Edits to a minibinder against a gamma-glutamylcyclotransferase family protein

The target is a gamma-glutamylcyclotransferase family protein from a Myxococcales bacterium, possibly a single domain of it. The site comprises a helix and the adjoining strand and loops.

Target sequence: MRLFVYGSLKRGYQHADELSGAHFLGAARTLDPAWLFQVDDYPALVFPSAQPGWLATPDPSAGPGYITGEVFEIGEVLLARLDRFEDVPQLYQRRIISVALEAGDRVLTSETYVMRAEQVEEFSQRGRVTRLPRRTW

Starting binder, 85 residues: SLTFEELLQYEPIRKYYREYIEILAELSENLGEKEFKEKAEEEREKFLKKLEEEGLGEFKDEVKKKLESNEDAVIKSMEEREENR

Computed backbone of the complex, before any changes:
Amino acid sequence: MRLFVYGSLKRGYQHADELSGAHFLGAARTLDPAWLFQVDDYPALVFPSAQPGWLATPDPSAGPGYITGEVFEIGEVLLARLDRFEDVPQLYQRRIISVALEAGDRVLTSETYVMRAEQVEEFSQRGRVTRLPRRTW
Amino acid sequence: SLTFEELLQYEPIRKYYREYIEILAELSENLGEKEFKEKAEEEREKFLKKLEEEGLGEFKDEVKKKLESNEDAVIKSMEEREENR
Repeated sequence: MRLFVYGSLKRGYQHADELSGAHFLGAARTLDPAWLFQVDDYPALVFPSAQPGWLATPDPSAGPGYITGEVFEIGEVLLARLDRFEDVPQLYQRRIISVALEAGDRVLTSETYVMRAEQVEEFSQRGRVTRLPRRTW
Repeated sequence: SLTFEELLQYEPIRKYYREYIEILAELSENLGEKEFKEKAEEEREKFLKKLEEEGLGEFKDEVKKKLESNEDAVIKSMEEREENR
């Protein structure tokens, strides 16, 4: 199975050890544009890329785009453990997306952790969306 | 012969497999490698016995192979975490 990670699970980031035993396949970007919001101190990847109604004035440099991350080959038990770590389905949900490896221009399908647009809107109403969206964590 | 992915079309196999995966995830969080191996083997044998009881014993060897592969991957993950301490 493949997993695309874009936050603290990336190599050299705070929780990279949660991927011990997984095989790094390479740096990648989402094939489709998405939003990458910050909720409190953690990222929220959101599809579709349409302008959210609660975002009053989009900064062109902070708009939706291709989100940078890393792809790993991972076993089902380790993925189930990561689901528990990510509080699936309450905080994040898993979704299959397409990603493009930066080396060799290869497109892969991969699991990733997302939030729903409605969920991030609710966080925004509570003042928990703390920065402008970006494309790299 | 059916692949393991095709075997998941059988509701009892899909249900028991999901339960097994969740149990292993929890065991891997709470146990060291030696105790994990012992408990994982117990859970594998329970699963295989349930297959026989459901009349699905002809798939036992293919299912066992998949379960052992999962367990080996977890053990490798544990060993790599130990190396990084």

The target helix presents Glu76, Val77, Leu78, Ala80, Arg81 and Arg84, with Ser20, Gly21 and Gly75 in nearby loops. The binder meets them with its second and fourth helices. Each trial edits the parent sequence, meaning the best binder so far. All structures and outcomes are computed predictions, not laboratory measurements.

Trial 1 makes L24Y, E26Q, E29M and V74R. Binder Leu24 and Val74 rest on target Val77, while binder Glu26 grazes target Arg84 and Glu29 forms a salt bridge with it. Carrying these edits, the binder has a far weaker predicted interaction and no reliable placement. Crowding the valine with bulk and charge may be responsible.

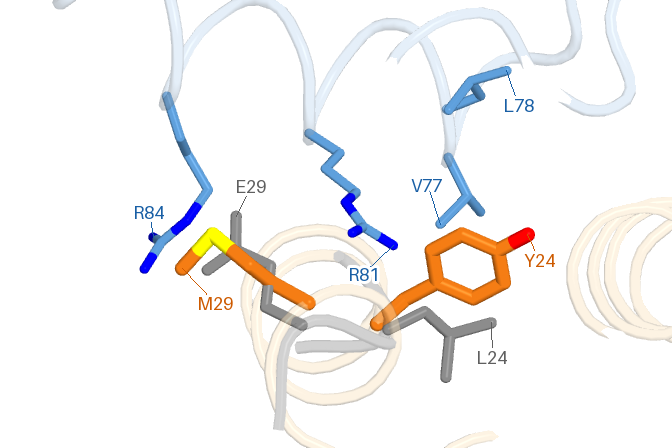
E29M and L24Y with target Val77, Arg81 and Arg84, showing old side chains in gray, new ones in orange and target residues in blue. Throughout, dashed lines are the polar contacts of just the one model drawn; the text follows the consensus of the predictions, so the two can differ.

Trial 2 pairs I21M with E80Q. Binder Ile21 lies against target Glu76 and Val77, and binder Glu80 hydrogen-bonds to the backbone of target Gly21. Following these edits, the binder is expected to bind far less tightly. Its placement is uncertain, so contacts cannot explain the cost of such mild edits.

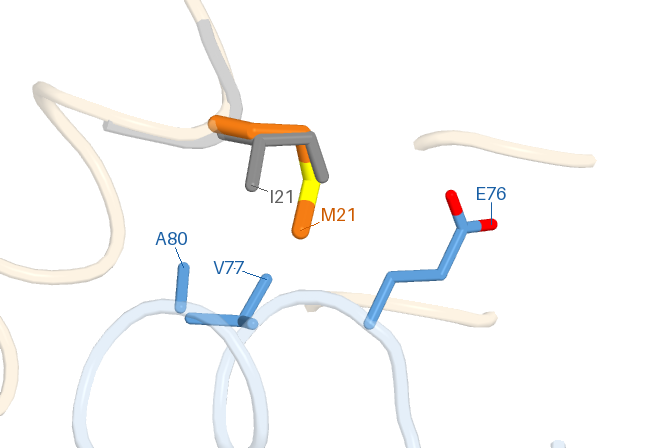
I21M with target Glu76, Val77 and Ala80.

Trial 3 makes N70D and I75V. Binder Asn70 touches target Val77, while binder Ile75 has no stable contact. The variant is predicted to bind better and becomes the parent sequence. The new Asp70 only brushes target Glu76 and Val77, and polar bonds to target Glu76 and Arg81 disappear elsewhere, leaving the gain unexplained.

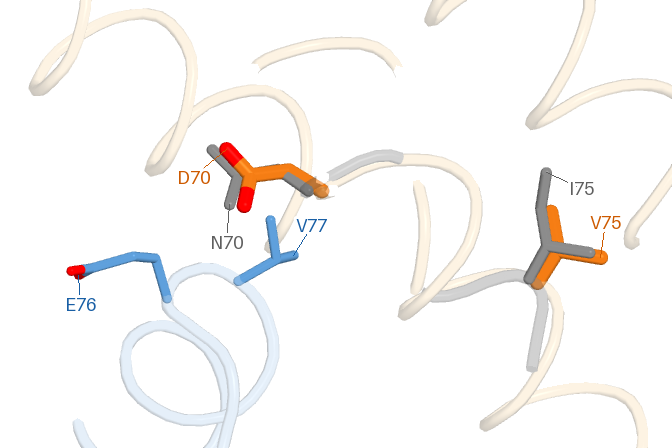
N70D and I75V with target Glu76 and Val77.

Trial 4 combines Y17S, L24P, A25S and E26D, whose original residues touch target Glu76, Val77, Ala80 and, lightly, Arg84, respectively. With these in place, predicted binding is far worse, and no dependable complex emerges. Proline plausibly disrupts the binder's second helix.

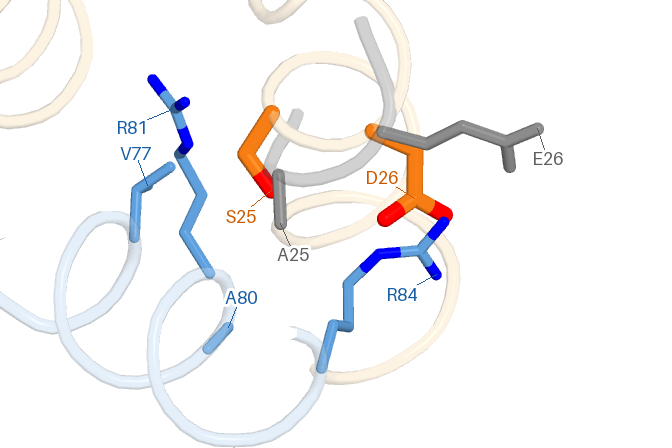
A25S and E26D with target Val77, Ala80, Arg81 and Arg84.

Trial 5 makes L27Y, L56Y, S77E and R81A. Neither leucine has a stable contact. Binder Ser77 and Arg81 hydrogen-bond to the target backbone at Ser20 and Asp17, respectively, and that arginine sits near the target's own Arg81. The edits seem to help predicted binding, and all are kept. The new Glu77 lies against target Gly21 and Leu78 and hydrogen-bonds to the backbone of target Gly75, while binder Ala81 touches target Ser20. This anchoring and reduced charge repulsion may both contribute.

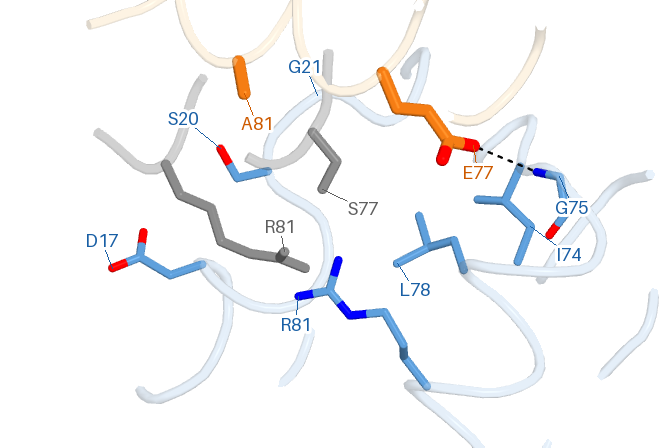
S77E and R81A with target Ser20, Gly21, Gly75, Leu78 and Arg81.

Trial 6 pairs I23K, outside the interface, with A73M, where alanine grazes target Gly75. Once edited, the binder is predicted to bind about as before, and the parent sequence stands. The new Met73 meets target Ile74 and Gly75, perhaps offset by binder Glu22 losing its bonds to target Arg84.

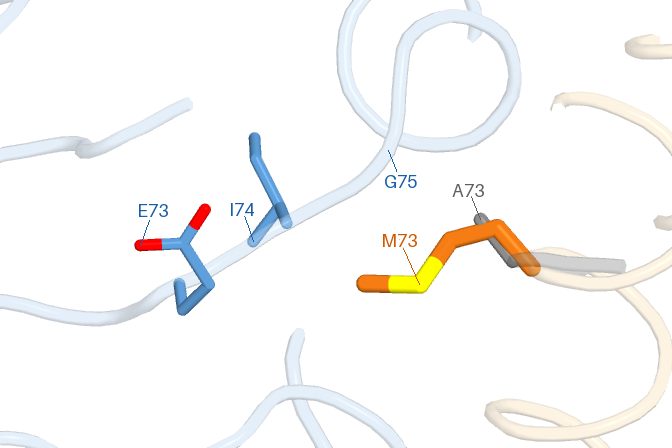
A73M with target Glu73, Ile74 and Gly75.

Trial 7 makes E22Q, E26A, E29L and A73M. Binder Glu22 and Glu29 form salt bridges with target Arg84 and Arg81, respectively, and the other two residues make only glancing contact. Carrying these edits, the binder roughly matches the parent sequence in predicted strength and is not kept. Both bridges vanish, suggesting they are dispensable, while binder Leu29 and Met73 rest on target Arg81 and Gly75.

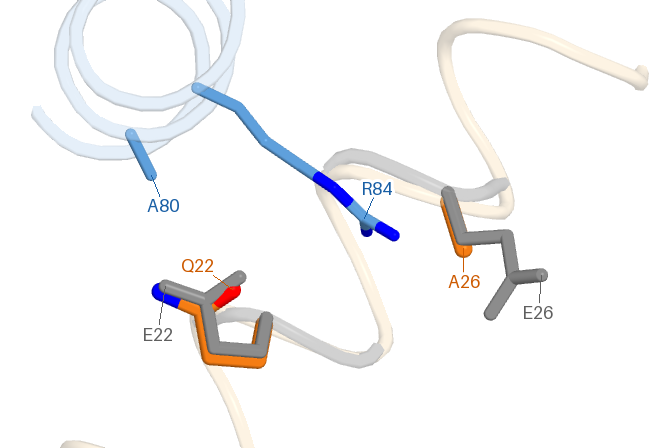
E22Q and E26A with target Ala80 and Arg84.

Trial 8 makes L24V and S28Y. Binder Leu24 touches target Val77, and binder Ser28 hydrogen-bonds to target Arg81. Following the edits, modelled binding is about as tight, and neither is retained. Both new residues meet target Val77, but binder Ile21 loses its packing, so contact seems merely redistributed.

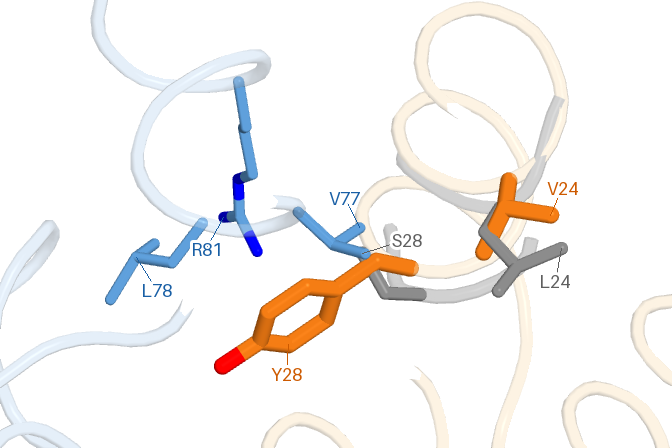
S28Y and L24V with target Val77, Leu78 and Arg81.

Trial 9 pairs L24A with E80F, at residues resting on target Val77 and Gly21, respectively. The variant is predicted to bind worse and is set aside. Both contacts persist and binder Phe80 also reaches target Ala22, but binder Glu22 loses a hydrogen bond to target Arg84. Alanine may cover the valine less fully than leucine.

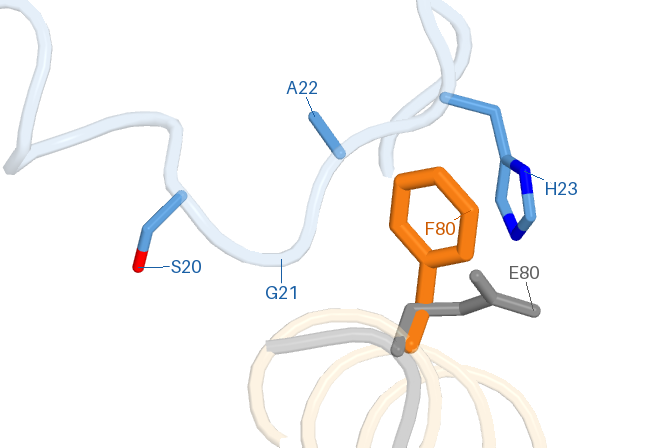
E80F with target Ser20, Gly21, Ala22 and His23.

Trial 10 combines E22G, L24M, K66R and E77N. The old residues respectively pair with target Arg84, cover Val77, brush Glu76 and bond to Gly75. With these edits in place, computed binding is far worse. Binder Arg66 gains a salt bridge to target Glu76, but binder Asn77 loses target Gly75 and Leu78. Its shorter reach, or glycine loosening the second helix, may be the cause.

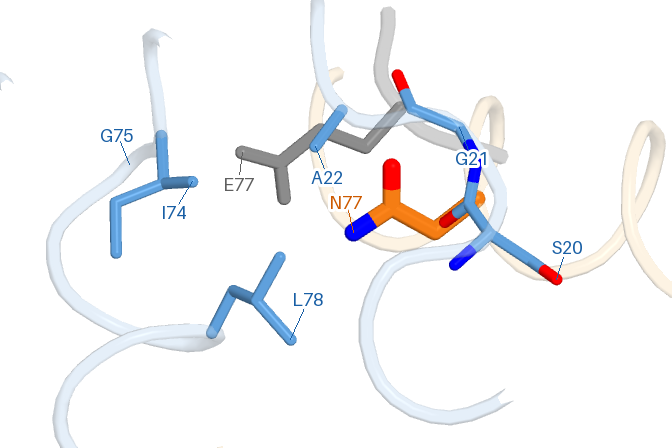
E77N with target Ser20, Gly21, Gly75 and Leu78.

Trial 11 makes A25G, E26Y, V74S and E77Q. Binder Ala25 and Glu26 skim the target helix, binder Val74 touches target Val77, and binder Glu77 bonds to target Gly75. The edits seem to hurt predicted binding greatly, leaving no reliable pose. Glycine may destabilize its helix, and serine is probably a poor partner for valine.

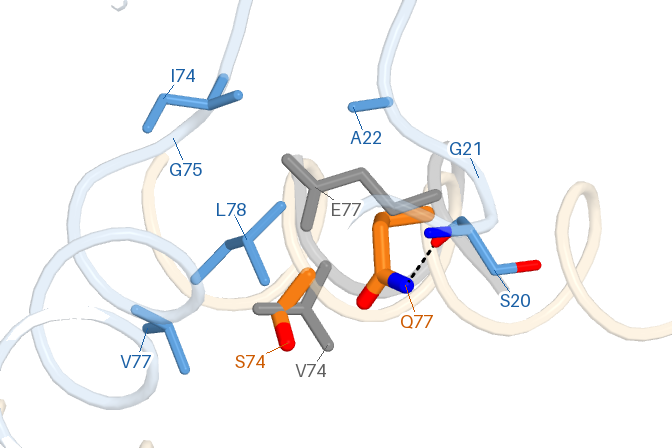
E77Q and V74S with target Gly21, Gly75, Val77 and Leu78.

Trial 12 makes L24Q and K66I. Binder Leu24 covers target Val77, and binder Lys66 grazes target Glu76. Once edited, the binder is predicted to bind far more loosely, in no settled position. A polar amide probably suits the valine poorly, although the lysine edit may share responsibility.

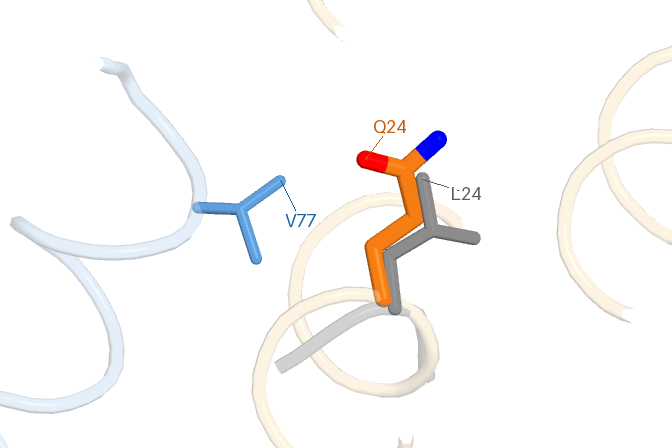
L24Q with target Val77.

Trial 13 pairs A25E with D70I. Binder Ala25 skims the target helix around Ala80, and binder Asp70 rests on target Glu76. Carrying both edits, the binder forms a far weaker modelled interaction of uncertain geometry. Glutamate may not fit where alanine faces the helix.

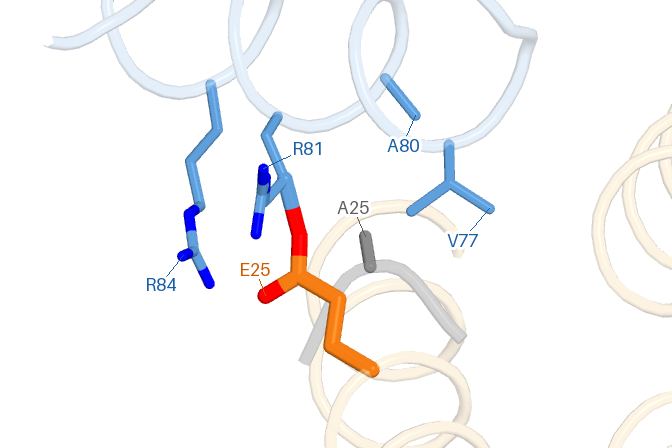
A25E with target Val77, Ala80, Arg81 and Arg84.

Trial 14 combines I21L, L24A, A73I and E77K. The first two original residues touch target Val77, and the others graze or bond to target Gly75. Following these edits, the binder is expected to bind far less tightly and cannot be reliably placed. Reversing the charge at binder position 77 may undo its anchoring.

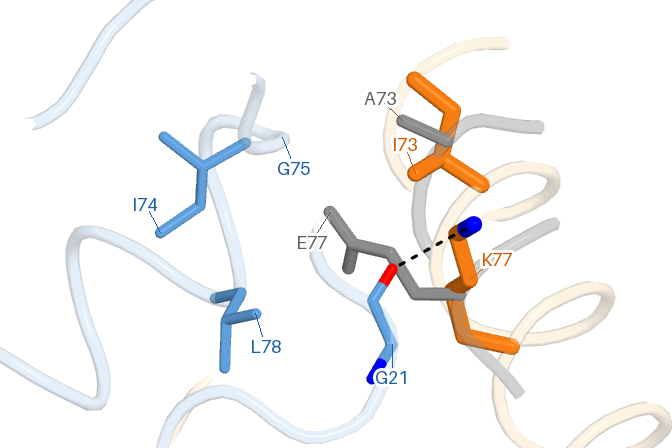
E77K and A73I with target Gly21, Ile74, Gly75 and Leu78.

Trial 15 makes I21V, A25E, E77D and E80D. Binder Ile21 and Ala25 face the target helix, and both glutamates touch target Gly21. The variant is predicted to bind far worse, without a dependable pose. The aspartates may fall short of the loops, or the new Glu25 may crowd the helix.

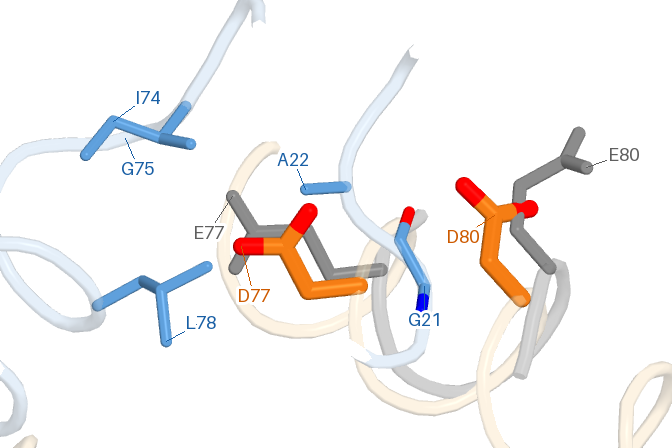
E77D and E80D with target Gly21, Gly75 and Leu78.

Trial 16 pairs A73M with V74A. Binder Ala73 grazes target Gly75, and binder Val74 rests on target Val77. With these edits in place, predicted binding is better, and the variant becomes the parent sequence. The new Ala74 keeps the valine contact, and Met73 brushes target Glu73 and Gly75. Binder Ala25 now settles on target Ala80, and binder Asn84 hydrogen-bonds to the backbone of target Ser20. Since A73M brings no gain in earlier combinations, the smaller residue at 74 may allow a closer fit, though neither edit is tested alone.

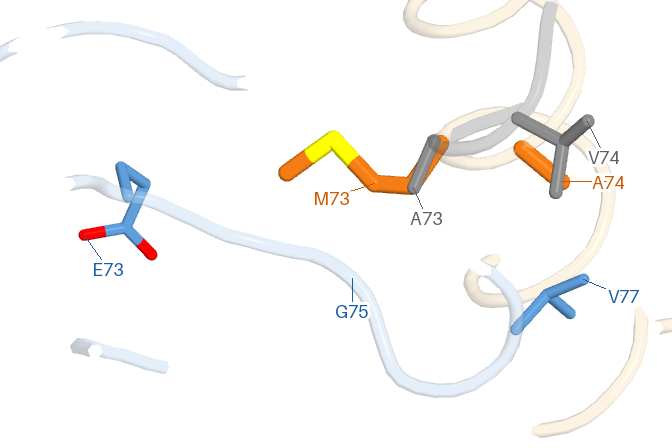
V74A and A73M with target Glu73, Gly75 and Val77.

Trial 17 makes A25W and S28Q. Binder Ala25 lies against target Ala80 and Arg81, and binder Ser28 skims target Val77 and Arg81. The edits seem to hurt predicted binding severely. The new Trp25 meets target Arg81 and Arg84, and Gln28 meets target Val77, but binder Glu29 loses its packing and binder Asp70 nears the like-charged target Glu76. Tryptophan's bulk probably shifts the interface.

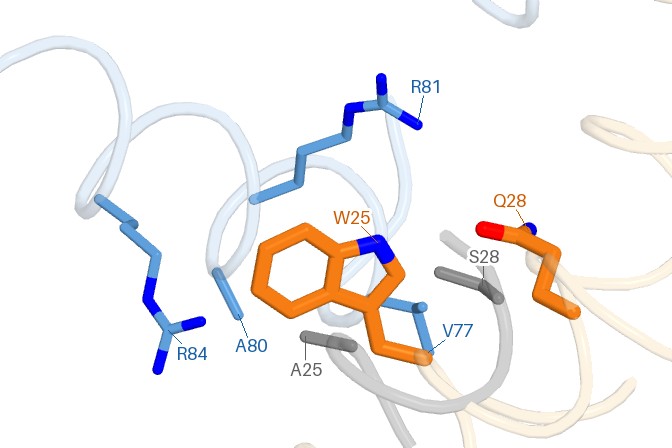
A25W and S28Q with target Val77, Ala80, Arg81 and Arg84.

Trial 18 makes I21V and E29L. Binder Ile21 touches target Glu76, while binder Glu29 rests on target Arg81 and pairs with target Arg84. Once edited, the binder is predicted to bind much as before, and the parent sequence stands. The new Val21 makes only light contact, and Leu29 keeps the packing on target Arg81, again suggesting that charge is optional here.

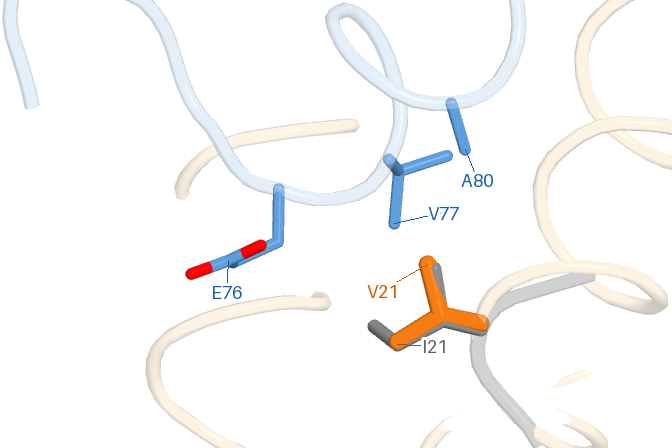
I21V with target Glu76, Val77 and Ala80.

Trial 19 combines Q9E, E26D, E52V and E62K. Of these, only binder Glu26 has a stable contact, a salt bridge to target Arg84. Carrying these edits, the binder about matches the parent sequence in computed strength and is not kept. Aspartate preserves the bridge, which may explain the tolerance despite contact shifts elsewhere.

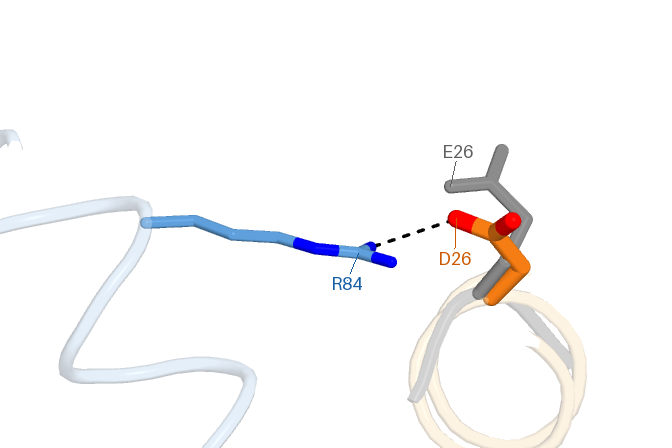
E26D with target Arg84.

The best design comes from trial 16. It carries L27Y, L56Y, N70D, A73M, V74A, I75V, S77E and R81A, and is predicted to bind far better than the start, with a confidently modelled interface.

Final sequence: SLTFEELLQYEPIRKYYREYIEILAEYSENLGEKEFKEKAEEEREKFLKKLEEEGYGEFKDEVKKKLESDEDMAVKEMEEAEENR

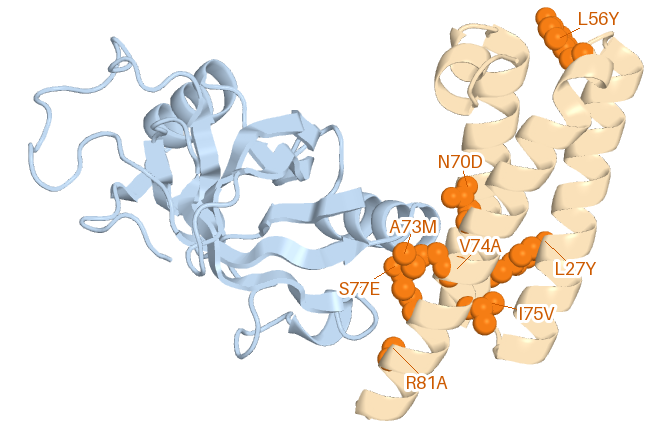
The final complex, with the target pale blue, the binder pale orange and side chains that differ from the start as orange spheres.

The predictions favor nonpolar cover for target Val77, from leucine at binder position 24 and alanine at 74, with another alanine at 25 against target Ala80 and Arg81. Binder Ile21 and Asp70 flank target Glu76. At the loops, they favor glutamate at binder position 77, reaching target Gly21, Gly75 and Leu78, supported by binder Glu80, Ala81 and Asn84 along target Ser20 and Gly21. Acidic residues at binder positions 26 and 29 complement target Arg84, though these salt bridges appear replaceable.

The predictions disfavor proline or glutamine at binder position 24, glycine or anything larger than alanine at 25, polar or charged residues at 74, and replacing binder Glu77. Because every trial combines edits, each of these preferences remains an inference.